# Shaping a minibinder for a DUF3990 protein

A tryptophan on one of the target's helices offers its broad ring to a binder, in a site that also holds several arginines and a nonpolar patch. The target is a bacterial DUF3990 domain-containing protein, and the binder has 80 residues. All structures and outcomes here are computed, with none tested in the lab.

Target sequence: MKLFHGSNQDFDTVDLSKSRDKRDFGRGFYMTTIREQAGSWAENMVIRYGGAGIFVYEFELSISDNLKIKHFDGLTEEWLELVKTNRIKGGLQHQYDIVQGPVANDNTMRTIALYVAGIYTADMALRQLQFFKVNDQVSIHTQQALSCLCLTKKDNHGK

Starting binder: GRVERLIREIIKTREIIEFLKELMAGTKKDIAKGPDPYHVPFPTALGHTDDELYYRVLKQLLPAVKVLLARLIRELEEAL

The predicted pose of the binder on its target:
């Protein structure tokens, strides 16, 4: 499975202890299935924050039988509840090594915030979410899963 | 009755306001840390971080919920 990460930072290895709380699937290392999204983000990071350069990292993920993997097929109630729990409590509110599912964006963020704040019920949030187009992200949460991730290309010019 | 329901709604709405303030404060601290090097947010035209998008929404919600609270209080006063 080919995955991409965009950054303004030059790194050779992923250190999960540097990951931040309150991401959609909890603290971890996040990648996109779409190279263009990784490239656009790396460019924006450099424009806004500077850094070592425009880096697009290409990885091959080789899934092994002993990994716990969760795949959310769209903006489901289970996805919404996991996102809410991680955004409120922080840390890692699940036991999966790898999570694949929709990435929150500017179109969905309002609905997510209304649900997290307790203004929307799950039913209200899900009814609104059904109209949004989404793309997947893939997150790595354990060292065991990182060992299955192989860096195959490091493009220093956002490609 | 109506009075009892309005009191419960006012209490809940005040709790939501305080929770929104907590979420905003936490998100503002995360924005100050700069971009998350291990995250790739969905692209926006202006290159916003996930935290910036979240904060913008929370900042818009807070005054709207305060308006709702004011309306509920007026309705309770009229019912008494």
């Amino acid at each position: 499975m080919k995955l991409f990460h965009g950054s303004n930072q030059d790194f050779d290895t992923v250190d999960l202890s540097k990951s931040r709380d309150k991401r959609d699937f909890g603290r971890g290392f996040y990648m996109t299935t779409i190279r263009e999204q990784a490239g656009s983000w790396a460019e924006n990071m450099v424009i806004r924050y500077g850094g070592a350069g425009i880096f697009v990292y290409e990885f091959e993920l080789s899934i092994s039988d002993n990994l716990k993997i969760k795949h959310f097929d769209g903006l489901t109630e289970e996805w919404l509840e996991l996102v809410k729990t991680n955004r409120i409590k922080g840390g890692l509110q699940h036991q999966y090594d790898i999570v694949q599912g929709p990435v929150a964006n500017d179109n969905t963020m309002r609905t997510i915030a209304l649900y997290v704040a307790g203004i929307y019920t799950a039913d209200m949030a899900l009814r609104q979410l059904q109209f949004f187009k989404v793309n997947d992200q893939v997150s790595i949460h354990t060292q065991q899963a990182l060992s299955c991730l192989c860096l195959t290309k490091k493009d220093n010019h956002g490609k | 009755g109506r009075v009892e329901r309005l009191i419960r709604e006012i209490i809940k709405t005040r709790e939501i306001i305080e929770f929104l303030k907590e979420l905003m404060a936490g998100t503002k601290k995360d924005i100050a840390k700069g971009p998350d090097p291990y995250h790739v947010p969905f692209p926006t035209a202006l290159g916003h971080t996930d935290d910036e998008l979240y904060y913008r929404v929370l900042k818009q919600l807070l005054p709207a919920v305060k308006v709702l609270l004011a309306r509920l209080i007026r309705e309770l006063e009229e019912a008494l």

That tryptophan, target W41, meets the long loop between the binder's two helices, while the helices lie against the target stretch from M109 to I119. Each mutant is compared with the parent, meaning the best design so far.

## L20I+L61I+A64E

What is the expected affinity change for L20I+L61I+A64E? An increase. In the first helix, I20 keeps leucine's contact with target A117. In the second, I61 adds target R110 to its contacts with A113 and L114, and E64 forms a salt bridge to R110 where alanine had no steady partner. Charge pairing plausibly helps, though no substitution is isolated. All three carry forward.

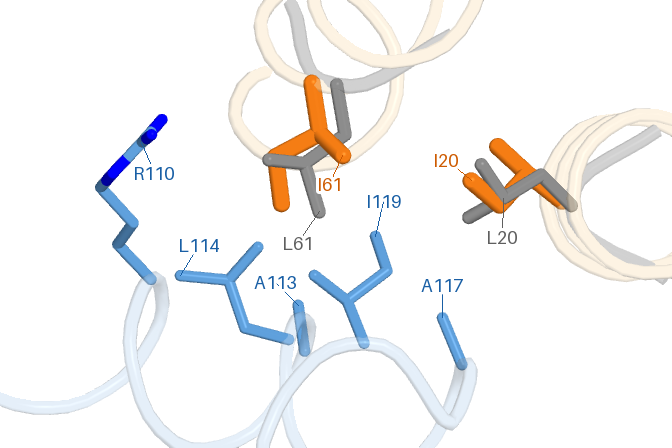
L61I and L20I near target R110, A113, L114 and A117, with old side chains gray, new ones orange and target residues blue. Each close-up shows one of several predicted models, with close polar atoms joined by dashes; the text counts only contacts that most of the models share.

## P35L+D36L

Would you expect P35L+D36L to help the binder engage? No, it is predicted to hinder engagement. In the loop, L35 still touches target M45 and Y49 but loses proline's backbone hydrogen bond to R20. L36 gives up the salt bridge to target R23, and the pose shifts. Stiffness and charge may both help hold this turn.

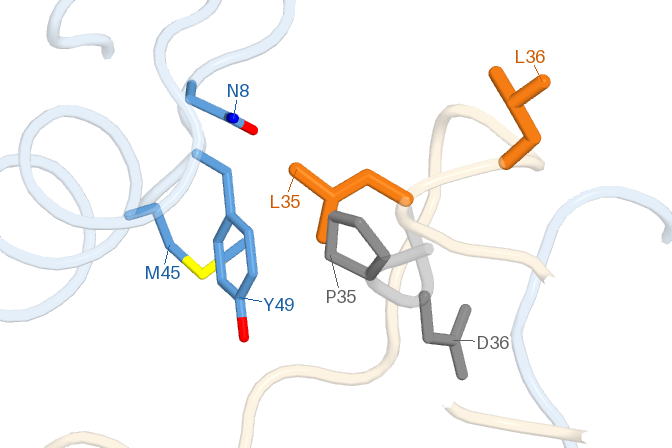
P35L+D36L near target N8, M45 and Y49, with the old binder laid onto the new pose.

## P35Y+P37T+G47W

In what direction, if any, would P35Y+P37T+G47W move binding? Downward, by prediction. Y35 trades the backbone bond to target R20 for hydrogen bonds to N8 and Q9. Binder T37 and W47 keep their backbone bonds, but T49 leaves target W41. Removing two prolines may loosen the loop more than new contacts can repay.

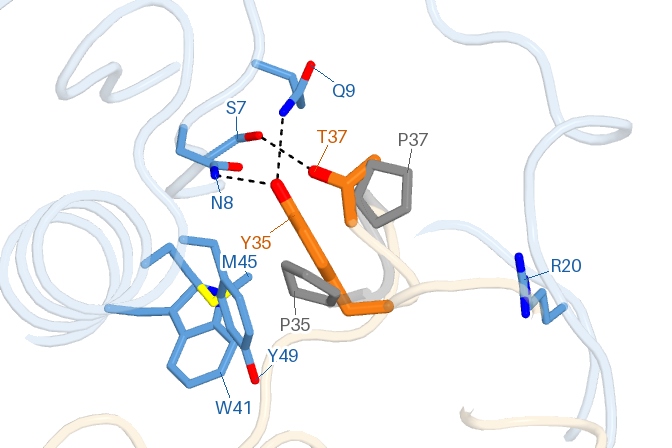
P35Y and P37T near target N8, Q9, R20 and M45.

## Y38I+I61Y

Is Y38I+I61Y a better binder than the parent? No, it is predicted to bind far worse. The loop's Y38 nests among target V14, D15, K18, S19 and F29, hydrogen bonding to the backbones of D15 and Y30. Isoleucine keeps only K18 of these, meeting target H5 and F11 instead. Y61 exchanges target R110 and A113 for I119. Emptying the tyrosine's pocket is a likely cost.

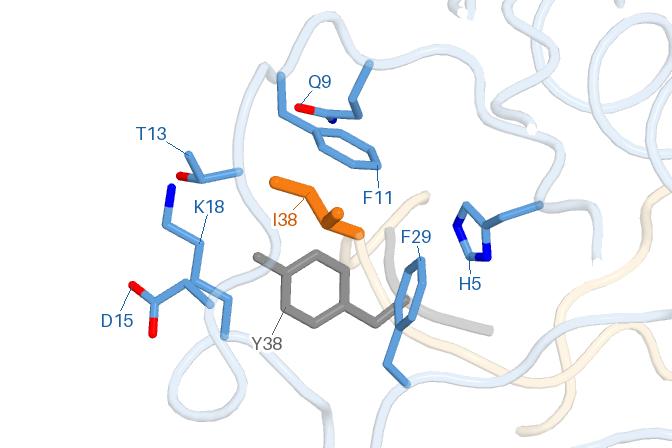
Y38I among target H5, F11, D15, K18 and F29.

## P43L+Y54N

Is P43L+Y54N worth making? Probably not, as binding is predicted to fall sharply. Loop position 43 moves from target Q37 to S40, W41 and N44. In the second helix, Y54 rests on target M109 and A113, which the small, polar asparagine only grazes. Binder D50 also loses its bridge to target R87. Poorer cover of the nonpolar patch may contribute.

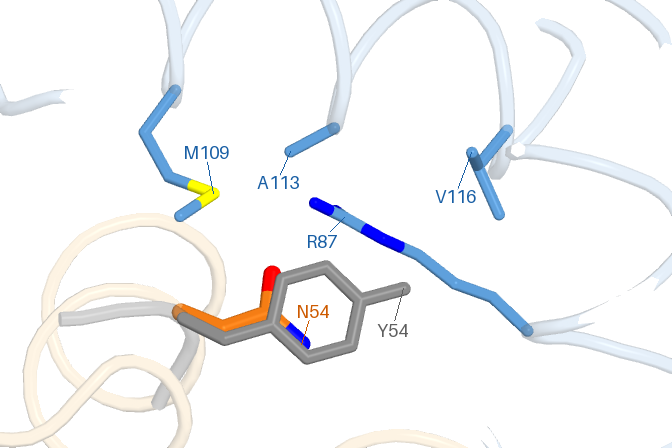
Y54N near target R87, M109 and A113.

## D36I+G47Q+V57L

Does D36I+G47Q+V57L improve recognition of the target? No, predicted recognition worsens greatly. I36 touches target R20 and R23 but cannot form aspartate's salt bridge, and neighboring binder P37 loses its backbone bond to target H5. Binder Q47 and L57 keep their predecessors' contacts. The lost charge is one suspect, and replacing a flexible loop glycine is another.

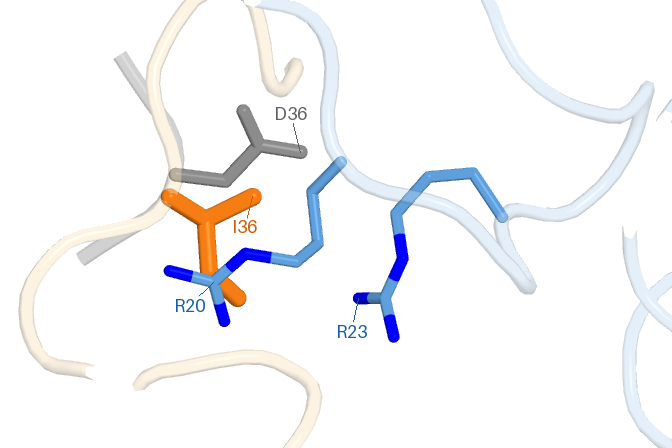
D36I beside target R20 and R23.

## H39P+D50L+E52W

What affinity change is expected from H39P+D50L+E52W? A decrease. At the start of the second helix, D50 and E52 pair with target R87 and R48, whereas their uncharged replacements make only glancing contact. In the loop, P39 meets target W41 and M45 in place of R23 and Y30. These arginines seem to prefer acidic partners.

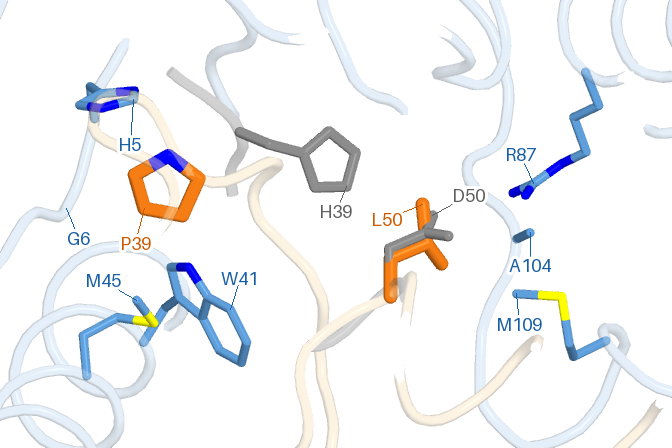
H39P and D50L near target W41, M45, R87 and M109.

## F19R+K66I

Should F19R+K66I help engagement? No, it is expected to hinder it. In the first helix, F19 covers target I88 and A117. Arginine hydrogen bonds to the backbone of A117 but abandons I88, suggesting that a nonpolar ring suits this surface better. Binder position 66 has no steady target contact either way.

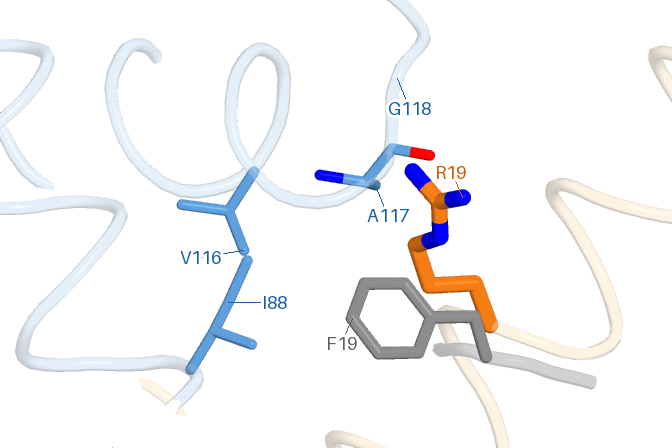
F19R near target I88, V116 and A117.

## I20V+Y54K

Which way, if any, would I20V+Y54K move binding? Downward, in the model. The shorter V20 scarcely reaches target A117. K54 keeps target M109 but loses A113 and brings a positive charge near R87. Thinner packing and repulsion could both matter.

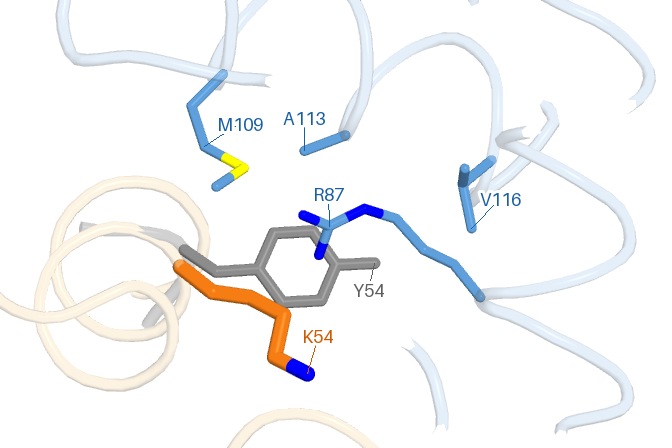
Y54K near target R87, M109 and A113.

## V40F+Y54S

Does V40F+Y54S outdo the parent? No, its computed binding is far worse. In the loop, F40 retains valine's contacts with target H5, W41 and Q137 and adds T32. S54 loses target A113 and hardly reaches M109. The contacts point toward the missing tyrosine, although a cost from phenylalanine's bulk cannot be excluded.

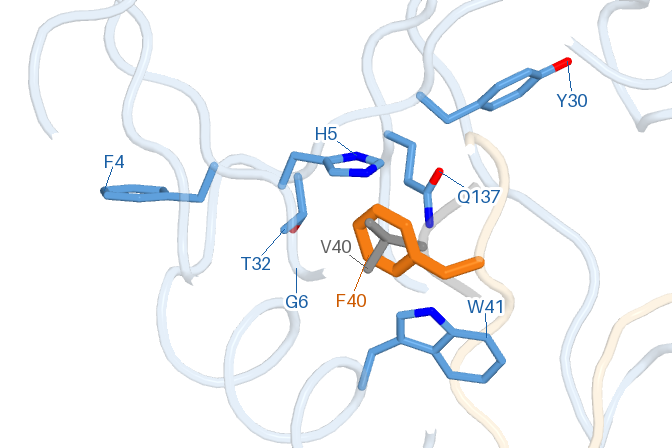
V40F among target H5, T32, W41 and Q137.

## D50Q+E52D

Is D50Q+E52D worth a try? Probably not, since predicted binding falls. Q50 replaces the salt bridge to target R87 with hydrogen bonds to R87, D24 and A104, removing a like-charge pairing with D24. The shorter D52 keeps a hydrogen bond to target Y49 but loses the bridge to R48. The two salt bridges appear to outweigh the new bonds.

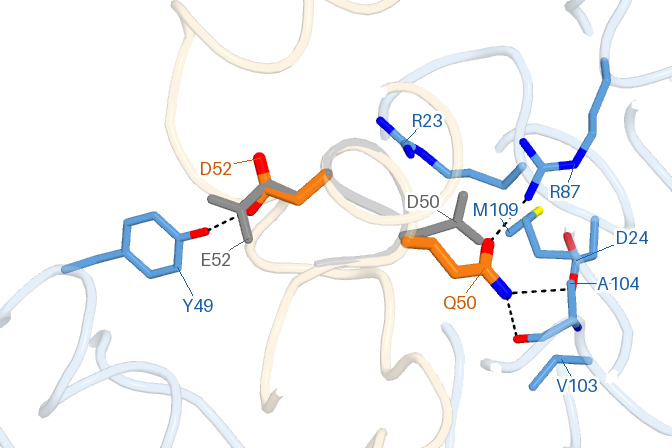
D50Q+E52D near target D24, Y49, R87 and A104.

## F42P+H48D

Does F42P+H48D confer better recognition? Yes, predicted recognition improves. P42 lies against target V103 and N105, where phenylalanine touched Q37 and N135. Nearby, binder V40 gains target M31, T32 and a backbone bond to Q37, so proline may settle the loop into a closer fit. H48 only brushed the target, and D48 sits near the like-charged target D106, which explains no gain. Both substitutions join the parent.

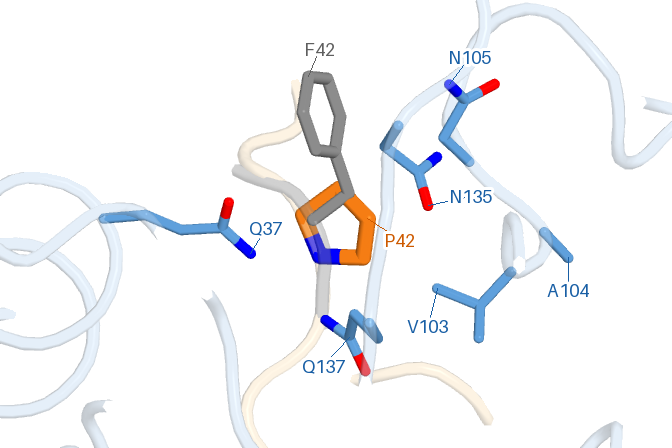
F42P near target Q37, V103, N105 and N135.

## H39D+Y54F

How is affinity expected to change with H39D+Y54F? Hardly at all, so the parent stays. D39 keeps the backbone bond to target W41 while losing histidine's packing against R23 and Y30. F54 covers target M109 and A113 as tyrosine does, suggesting that the ring matters more than its hydroxyl.

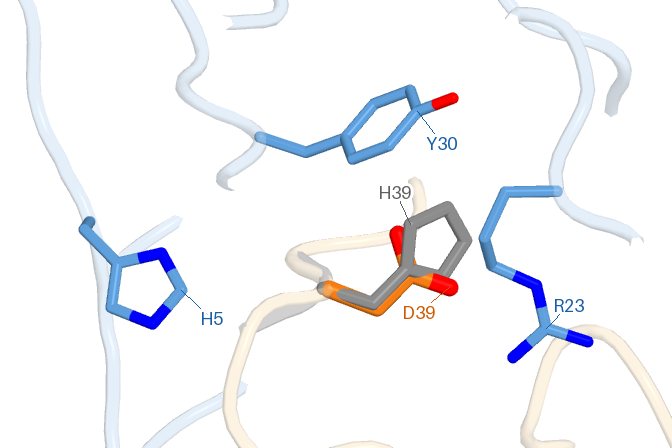
H39D near target H5, R23 and Y30.

## V40R+L53V

Would V40R+L53V help the binder engage? No, modelled engagement weakens. R40 hydrogen bonds to target T32 and Q37 but gives up valine's packing against M31, A38 and W41. In the second helix, V53 keeps target M109 and loses N105 and D106. Arginine may be too long and polar for its recess, and valine too short to replace leucine.

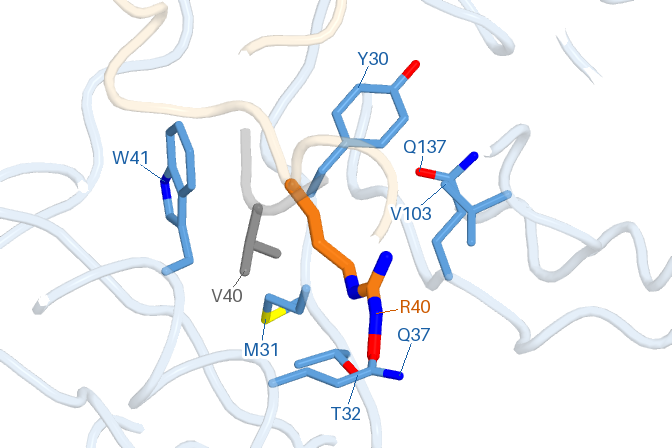
V40R among target Y30, T32, Q37 and W41.

## Y38E+Y54L

Where would Y38E+Y54L take predicted binding? Downward. E38 holds on to target K18, S19, F29 and Y30 but loses V14 and D15. L54 merely skims target M109 and A113. Glutamate seems to fill the pocket only partly, and leucine, though nonpolar, seems to lack a ring's reach.

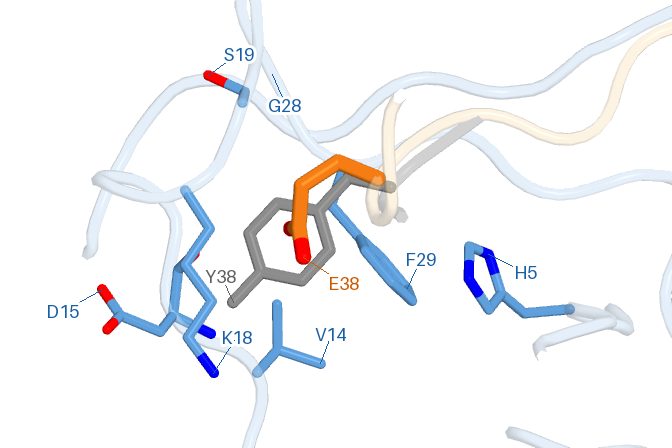
Y38E among target V14, D15, K18, S19 and F29.

## T44V+E64M

Is T44V+E64M a stronger binder than the parent? No, it is predicted to be weaker. In the loop, V44 touches target D106 as threonine did, but offers that acid no polar group. M64 loses the salt bridge to target R110. This fits a useful role for the glutamate without isolating it.

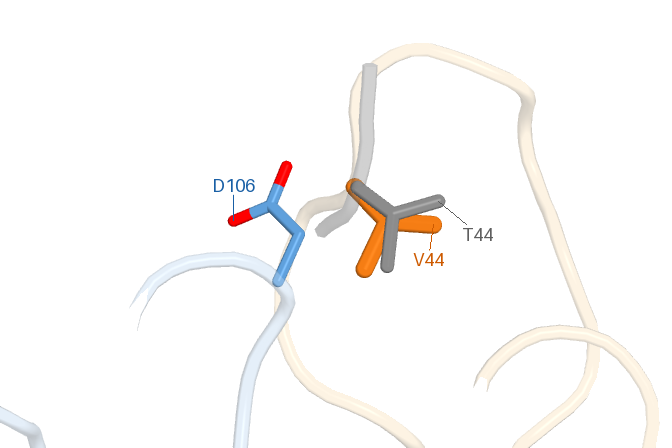
T44V beside target D106.

## I16M+Y38R+L58K

Is I16M+Y38R+L58K worthwhile? Probably not, as a large fall in binding is predicted. In the parent, I16 touches target I119, Y38 fills its pocket, and L58 grazes target A113. The mutant cannot be placed reliably, so there are no new contacts to explain the result. Losing Y38 is a plausible contributor.

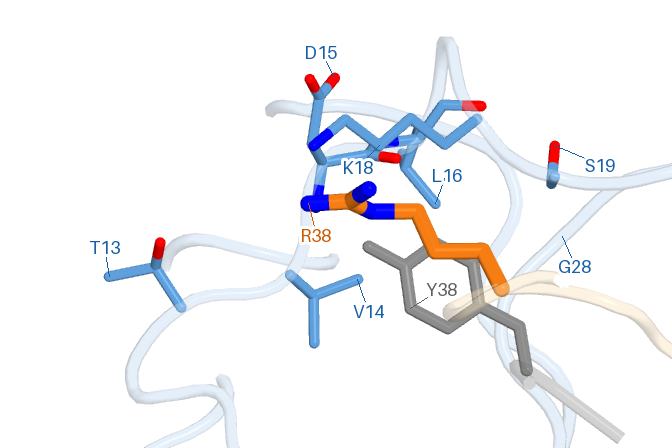
Y38R near target V14, D15, K18 and S19, with the mutant laid onto the parent's pose.

## What this target wants

The best design carries L20I+F42P+H48D+L61I+A64E. It is predicted to bind far better than the start, with a confidently modelled interface.

Final binder: GRVERLIREIIKTREIIEFIKELMAGTKKDIAKGPDPYHVPPPTALGDTDDELYYRVLKQILPEVKVLLARLIRELEEAL

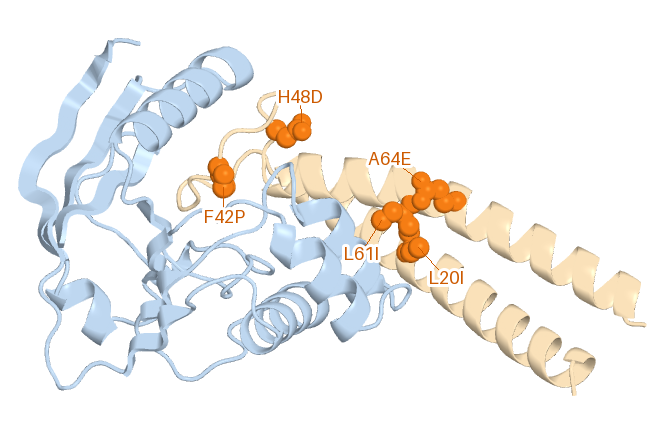
The final complex, with the target pale blue, the binder pale orange and side chains that differ from the start as orange spheres.

Because substitutions come in groups, preferences at single positions are inferences. In the binder's loop, the predictions favor tyrosine at 38 for the pocket by target F29, compact valine at 40 against target W41, and prolines at 35, 37 and 42. On the helices, they favor aromatic rings at 19 and 54, with tyrosine or phenylalanine serving at 54, and nonpolar side chains such as I20, L53 and I61.

Acids at binder positions 36, 50, 52 and 64 complete the fit by pairing with target R23, R87, R48 and R110, respectively. The predictions argue against neutralizing those acids, replacing binder Y38, removing the ring at 54, or putting positive charge where the binder meets nonpolar surface.